User: How can a nanobody grip a site made mostly of loops, where greasy side chains sit among charged ones and exposed backbone? The target is a HipA N-terminal subdomain 1 domain-containing protein from Bacteroidota.

Target sequence: MLKFVKKLWKPESQQTIHAPQDVSANFKLTWRTLEIGTLSLKDGKWSFKYSDAFKKQDIIKPLPDFPDIDKVYNSDELYPFFVLRLPGTGQPKVKETIEKEKIDPDNEAELLRRFGKRTIANSFILQYV

Starting nanobody: QVQLQESGGGLVQPGGSLRLSCAASGTSVDYLLLGWYRQAPGKERELVASIYGNGDTEYAESVEGRFTISRDNVKNTLYLQMNSLKPEDTAMYYCRDEFYGSWGQGTQVTVSS

Modelled complex:
Amino acid sequence: MLKFVKKLWKPESQQTIHAPQDVSANFKLTWRTLEIGTLSLKDGKWSFKYSDAFKKQDIIKPLPDFPDIDKVYNSDELYPFFVLRLPGTGQPKVKETIEKEKIDPDNEAELLRRFGKRTIANSFILQYV
Amino acid sequence: QVQLQESGGGLVQPGGSLRLSCAASGTSVDYLLLGWYRQAPGKERELVASIYGNGDTEYAESVEGRFTISRDNVKNTLYLQMNSLKPEDTAMYYCRDEFYGSWGQGTQVTVSS
């Protein structure tokens, strides 16, 4: 995962995956019945913030990428915690789905909506809203 | 990157005890949502015990009162103390981090007379 994150931070790779400026999207991150927070895209900016429900509990510590529960995080690039949910677009089934559903392969928000809800790596759910 | 490695399994007689260890690297164990799972031959992996960020613990009914999950932040290690072992506790035991979904390679526990 660190190698993937480092690749996304290198200048040469930035031109391949960026959210278009006119796209907006909202996602709710949950664990079982607990709402963790909201991931949003607006005007080319990704943001993440914790929910009030998350701030009122002490069972789960803050995510390492977002250590301050009161901060609204903003970035021009999708955060590493969420990038791991994007599919390998070179995989035959992923390419077929992108073509059939006319998904823009350069639109991270559409990729995340279609492929990013569940992952075998953890039990967090990322729900498009 | 979180990595997990189990140790401490072995062959033990019924009524015996073992302590399993799960060494973590990549982050502190108190920042992980950690659990012990086990898988007997031909069965699905099942959750045995969990420890939450605040230190609260939960146990499967089949092991409650006999098993104790704990962590050591200095050694960055998760433990499972298993007492009063029974033949049905025979399984491959795995630790898991729910944050990144990391699994260890497993350590075998065999309880046999």

Advisor: It has to cover nonpolar surface while giving partners to the polar groups it takes out of water. All structures and outcomes here are computed predictions, untested by experiment. Numbering runs sequentially along each chain, with no antibody scheme.

Initially, the binder's Leu33, Tyr52 and Phe99 rest on the target's Trp31, Ile59 and Phe124, respectively. Binder Gly53 and Gly101 make backbone hydrogen bonds to target Ile59 and Ala121. Each trial is compared with the reference, the best design so far.

User: What comes of swapping aspartate 30 to serine in CDR1 and asparagine 54 to arginine in CDR2?

Advisor: Predicted binding is weaker. In the reference, Asp30 lies against target Lys61 and Asn54 hydrogen-bonds to target Asp58. The variant has no reliable placement, so its contacts are unknown, and neither swap can be singled out.

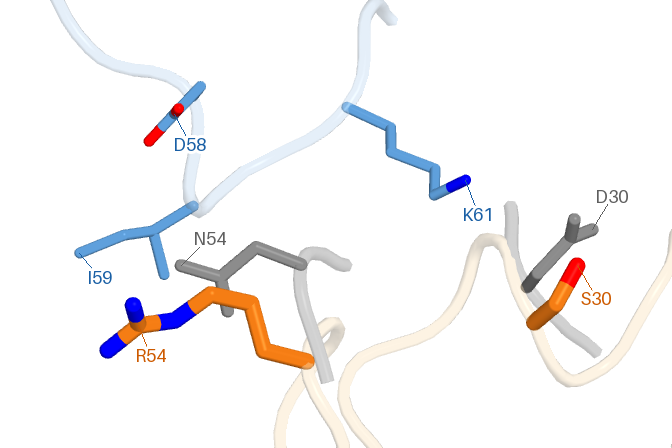
Asparagine 54 to arginine and aspartate 30 to serine near target Asp58, Ile59 and Lys61, with old side chains gray, new ones orange and target residues blue. Only one of the repeated predictions is pictured each time, with dashes for its possible hydrogen bonds; the discussion ignores those that don't recur across predictions.

User: And asparagine 54 to arginine with glycine 101 to leucine, in CDR3?

Advisor: This pair also weakens predicted binding. The original residues hydrogen-bond to target Asp58 and Ala121. Arginine could in principle pair with the aspartate, but no dependable pose emerges to show it.

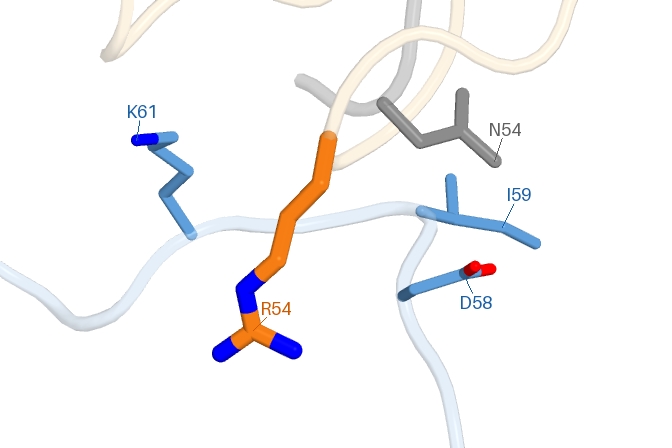
Asparagine 54 to arginine beside target Asp58, Ile59 and Lys61.

User: Suppose CDR2 takes tyrosine 52 to glycine and asparagine 54 to tyrosine?

Advisor: Binding is predicted to be weaker, and the pose is uncertain. Glycine removes the ring covering target Ile59, while tyrosine replaces the small amide that bonds to target Asp58. Either could be costly.

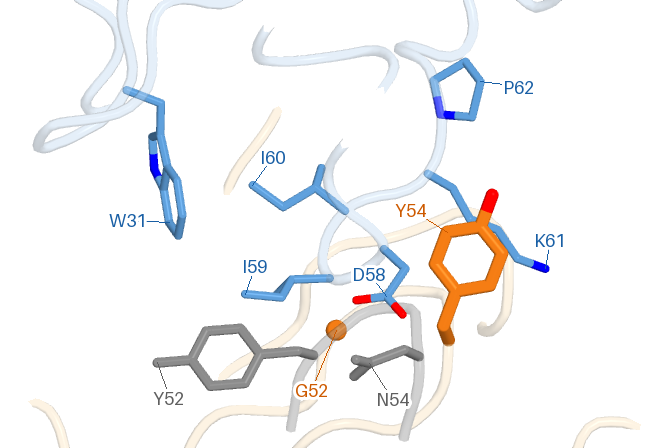
Tyrosine 52 to glycine and asparagine 54 to tyrosine near target Trp31 and Asp58 through Pro62.

User: What about aspartate 30 to serine alone?

Advisor: Predicted binding weakens, with no settled pose. Serine lacks the negative charge next to target Lys61, an attraction that may help position this starting design.

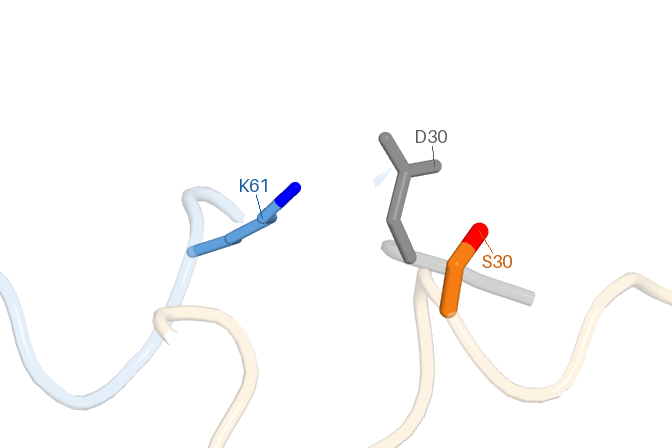
Aspartate 30 to serine beside target Lys61.

User: How does tyrosine 52 to phenylalanine fare?

Advisor: Predicted binding is about the same, so the reference stays. The ring keeps target Ile59 and adds target Trp31, while binder Leu33 reaches target Ile60 and binder Asn54 reaches Ile59. The hydroxyl seems dispensable here, and the added contacts bring no clear gain.

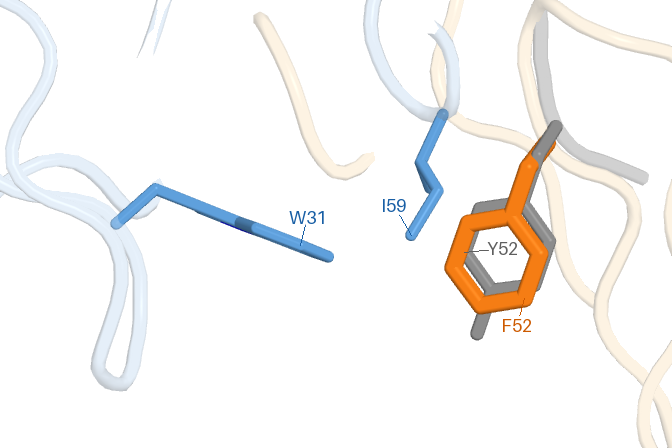
Tyrosine 52 to phenylalanine with target Trp31 and Ile59.

User: Take asparagine 54 to histidine with glutamate 98 to asparagine, in CDR3.

Advisor: The prediction is weaker binding. Asn54 has its hydrogen bond to target Asp58, whereas Glu98 only grazes target Asn122 and Ser123. Without a trustworthy new pose, the lost amide and the lost charge are both possible causes.

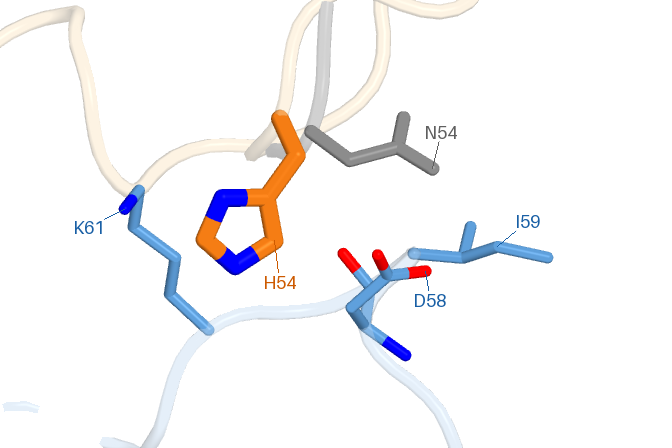
Asparagine 54 to histidine near target Asp58, Ile59 and Lys61, with the variant laid onto the earlier pose.

User: Does tyrosine 100 to asparagine, also in CDR3, matter?

Advisor: Yes, predicted binding is weaker, and the variant cannot be placed reliably. Tyr100 only brushes target Ala121 and Asn122, so its contacts explain little. The ring may support the loop's shape.

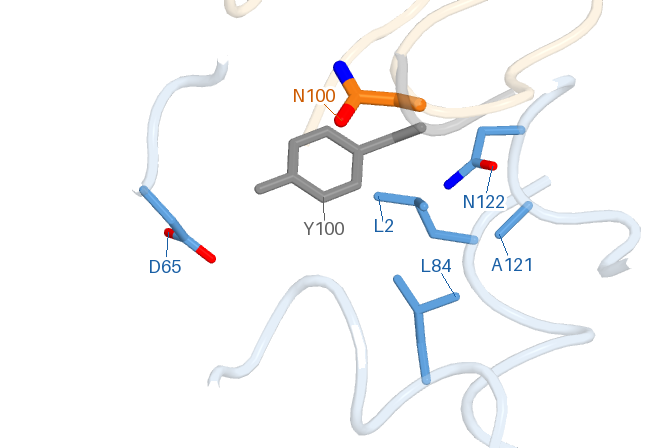
Tyrosine 100 to asparagine near target Asp65, Leu84, Ala121 and Asn122.

User: And aspartate 30 to leucine with tyrosine 100 to lysine?

Advisor: Together they give weaker predicted binding and an unresolved pose. They remove the acid beside target Lys61 and the ring near target Ala121 and Asn122, so either may contribute.

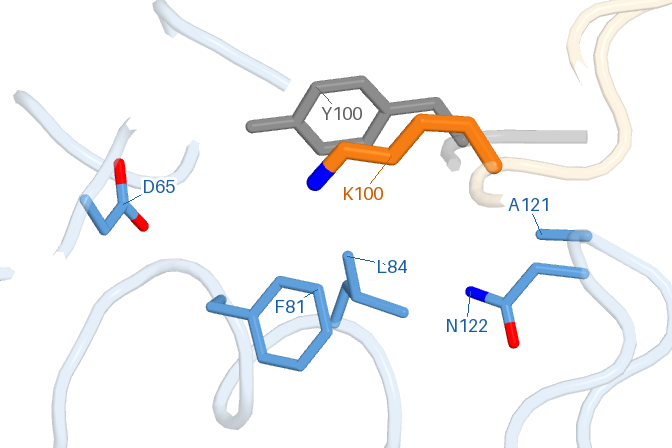
Tyrosine 100 to lysine near target Asp65, Phe81, Ala121 and Asn122, with the variant laid onto the earlier pose.

User: What follows from tyrosine 52 to tryptophan and asparagine 54 to alanine?

Advisor: Predicted binding is again weaker. Alanine cannot reproduce the side-chain hydrogen bond to target Asp58, and tryptophan may fit awkwardly against target Ile59. No convincing pose is available to check either idea.

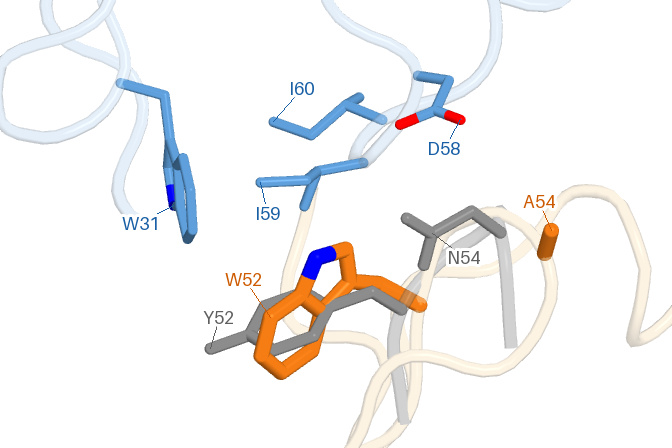
Tyrosine 52 to tryptophan and asparagine 54 to alanine near target Trp31, Asp58, Ile59 and Ile60, with the variant laid onto the earlier pose.

User: How about leucine 33 to valine, in CDR1, with asparagine 54 to arginine?

Advisor: Predicted binding is stronger, and this becomes the reference. Val33 keeps target Trp31 and adds Ile60. Where asparagine bonded to target Asp58, Arg54 forms a salt bridge, lies along Asp58, Ile59 and Lys61, and pairs its backbone with Ile59. Binder Phe99 also gains target Trp31.

The earlier arginine variants both have Leu33, so the shorter valine may let the loops settle closer, though this trial cannot divide the credit.

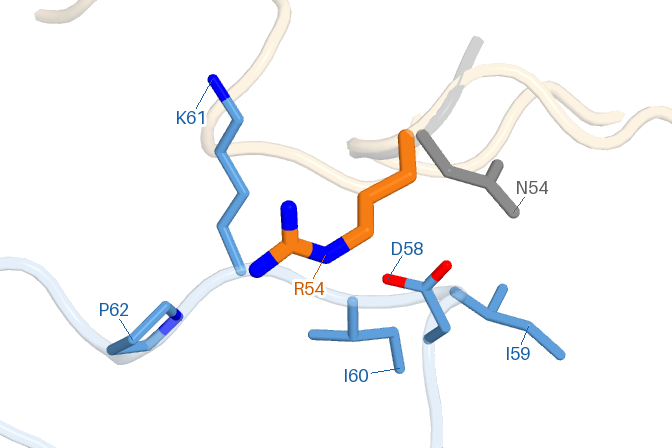
Asparagine 54 to arginine against target Asp58 through Pro62.

User: On that reference, what do aspartate 30 to serine and glycine 101 to leucine do?

Advisor: They strengthen predicted binding, and both are carried forward. Ser30 trades a salt bridge with target Lys61 for a hydrogen bond. Gly101 now scarcely reaches target Ala121, whereas Leu101 rests against target Asn122 and Ser123, plausibly covering more surface. Both swaps appear in earlier trials with weaker predicted binding, so their value seems to depend on the surrounding residues.

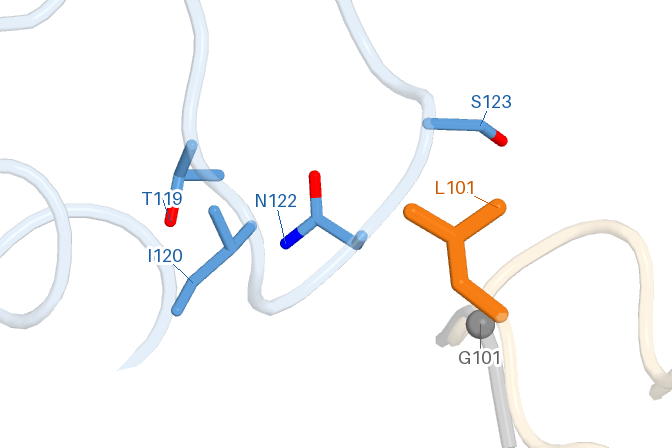
Glycine 101 to leucine near target Thr119, Ile120, Asn122 and Ser123.

User: What happens with aspartate 56 to isoleucine, in CDR2?

Advisor: Stronger binding is predicted, and Ile56 joins the reference. Both residues touch target Ile59. Isoleucine probably suits that greasy neighbour better, and it removes a negative charge from the vicinity of target Asp58.

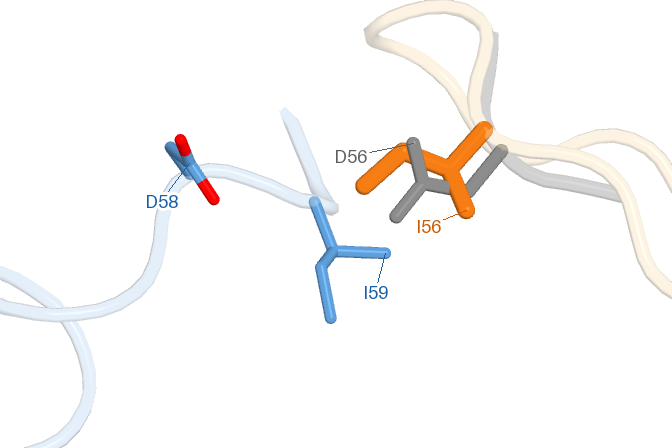
Aspartate 56 to isoleucine beside target Asp58 and Ile59.

User: Consider the binder's tyrosine 31 to threonine, in CDR1, with tyrosine 52 to phenylalanine.

Advisor: Predicted binding is far weaker. Tyr31 lies against target Lys61 and Pro64, but threonine only skims Pro64. Phe52 retains target Trp31, Ile59 and Ile60. The visible loss is at position 31, although both swaps may contribute.

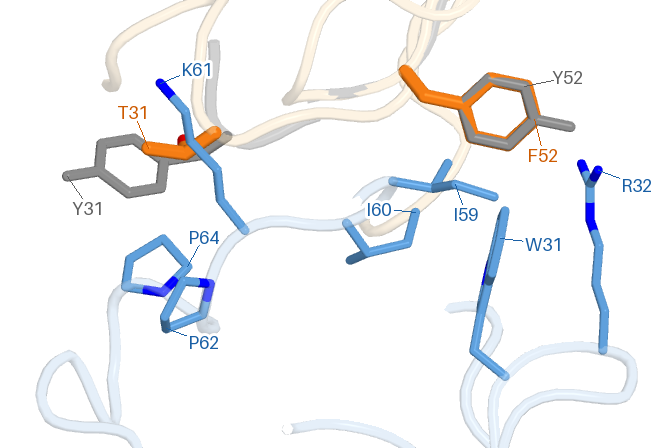
Tyrosine 31 to threonine and tyrosine 52 to phenylalanine near target Trp31, Ile59, Ile60, Lys61 and Pro64.

User: What if arginine 54 goes back to asparagine?

Advisor: The reversal weakens predicted binding. Asparagine keeps target Asp58, Ile59 and the backbone hydrogen bond, but loses Ile60 and Lys61. Arginine shows no salt bridge in this reference, so its advantage may lie largely in its reach.

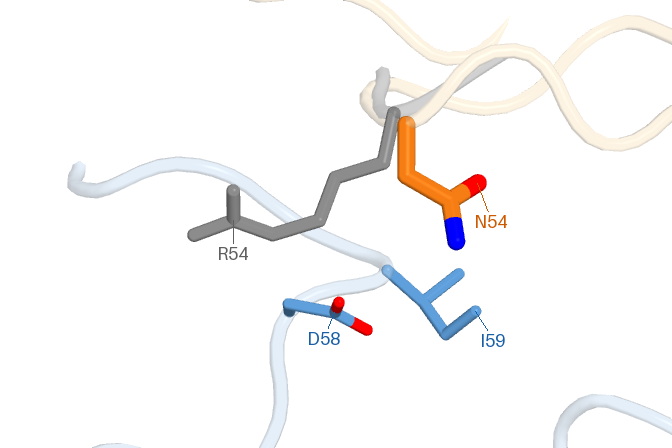
Arginine 54 to asparagine beside target Asp58 and Ile59, with the old binder laid onto the new pose.

User: And the binder's tyrosine 31 to threonine by itself?

Advisor: Predicted binding is weaker. Threonine holds target Pro64 but loses Lys61, and the binder's framework Arg71 now sits near that lysine, where like charges may repel. The ring seems useful for spanning both target residues. The drop is smaller than with Phe52 included, hinting that losing the hydroxyl at 52 can carry a cost.

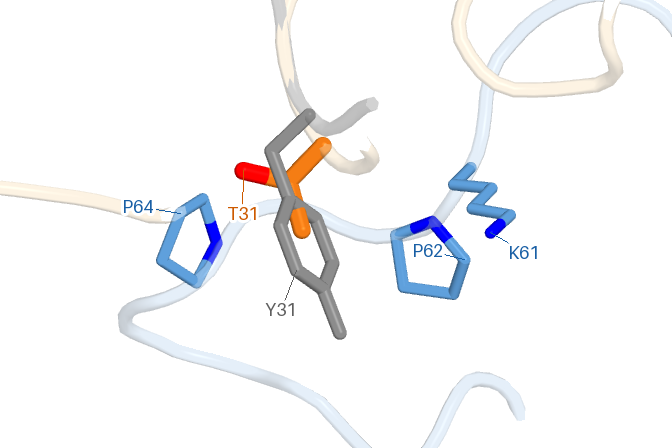
Tyrosine 31 to threonine near target Lys61, Pro62 and Pro64.

User: What does tyrosine 52 to alanine do?

Advisor: It makes predicted binding much weaker. Tyrosine covers target Trp31, Ile59 and Ile60, while alanine hardly reaches the two isoleucines. Binder Arg54 also loses target Lys61. The ring probably both fills this hydrophobic patch and steadies CDR2.

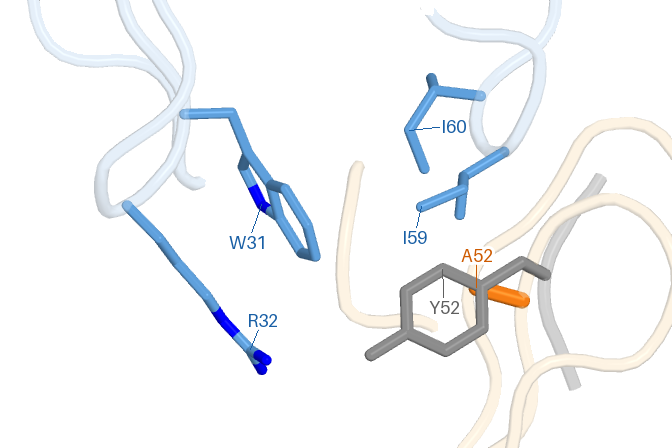
Tyrosine 52 to alanine near target Trp31, Arg32, Ile59 and Ile60.

User: How about valine 29 to isoleucine, in CDR1, with tyrosine 52 to phenylalanine?

Advisor: Binding is predicted to weaken. Neither residue at 29 touches the target consistently, and Phe52 keeps target Trp31 and Ile59 but loses Ile60. Extra bulk at 29 might shift the loops, but the contacts do not settle the cause.

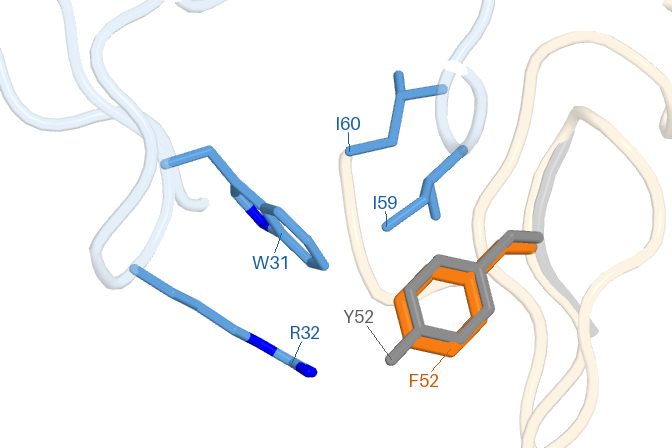
Tyrosine 52 to phenylalanine near target Trp31, Arg32, Ile59 and Ile60.

User: And tyrosine 52 to phenylalanine with isoleucine 56 to arginine?

Advisor: Predicted binding is essentially unchanged, and the reference stands. Phe52 keeps target Trp31, Ile59 and Ile60. Arg56 still lies on Ile59, perhaps using its hydrocarbon stem as isoleucine would, although the two swaps could be offsetting each other.

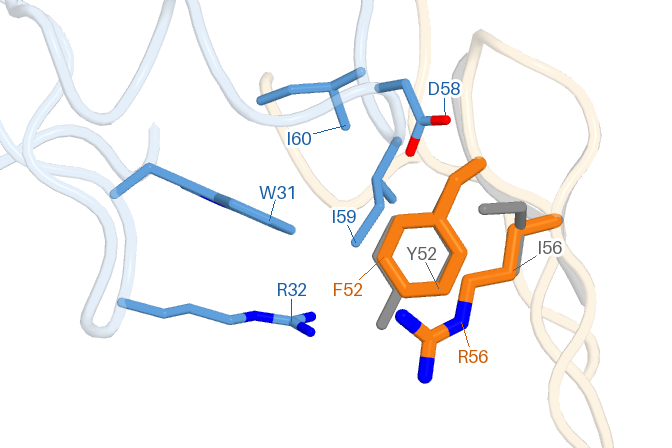
Tyrosine 52 to phenylalanine and isoleucine 56 to arginine near target Trp31, Arg32 and Asp58 through Ile60.

User: Which design is best overall?

Advisor: The one carrying Ser30, Val33, Arg54, Ile56 and Leu101. Its predicted binding is far stronger than that of the starting nanobody, with moderate confidence in the modelled interface.

Final sequence: QVQLQESGGGLVQPGGSLRLSCAASGTSVSYLVLGWYRQAPGKERELVASIYGRGITEYAESVEGRFTISRDNVKNTLYLQMNSLKPEDTAMYYCRDEFYLSWGQGTQVTVSS

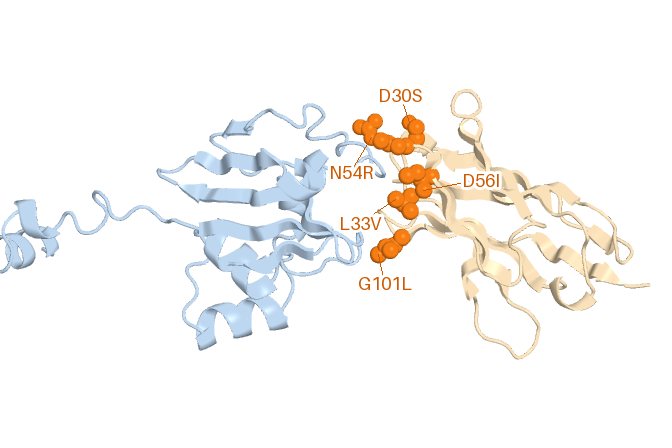
The whole final complex, with the target pale blue, the binder pale orange and side chains that differ from the start as orange spheres.

User: What does this target want from a binder?

Advisor: The predictions favor hydrophobic cover for target Trp31, Ile59 and Ile60. Binder position 52 needs a ring, with tyrosine the safest choice and phenylalanine sometimes tolerated. Val33 and Phe99 share that patch, and Phe99 extends to target Phe124.

Along target Asp58 to Pro64, they favor a long arginine at 54 in the company of Val33, an aromatic at 31, and isoleucine or possibly arginine at 56. Binder Gly53 and Arg54 anchor this stretch through backbone hydrogen bonds to target Ile59.

In the final model's CDR3, Glu98 forms a salt bridge with target Arg32, Glu98 and Phe99 hydrogen-bond to target Ser123, and Tyr100 and Leu101 cover target Asn122. Most of these roles are not isolated by single swaps.

The predictions argue against small side chains at binder positions 31 and 52, an aspartate at 56, and giving up the ring at 100. They also argue against judging a swap apart from its setting, since Ser30, Arg54 and Leu101 are favored only in designs that also carry Val33.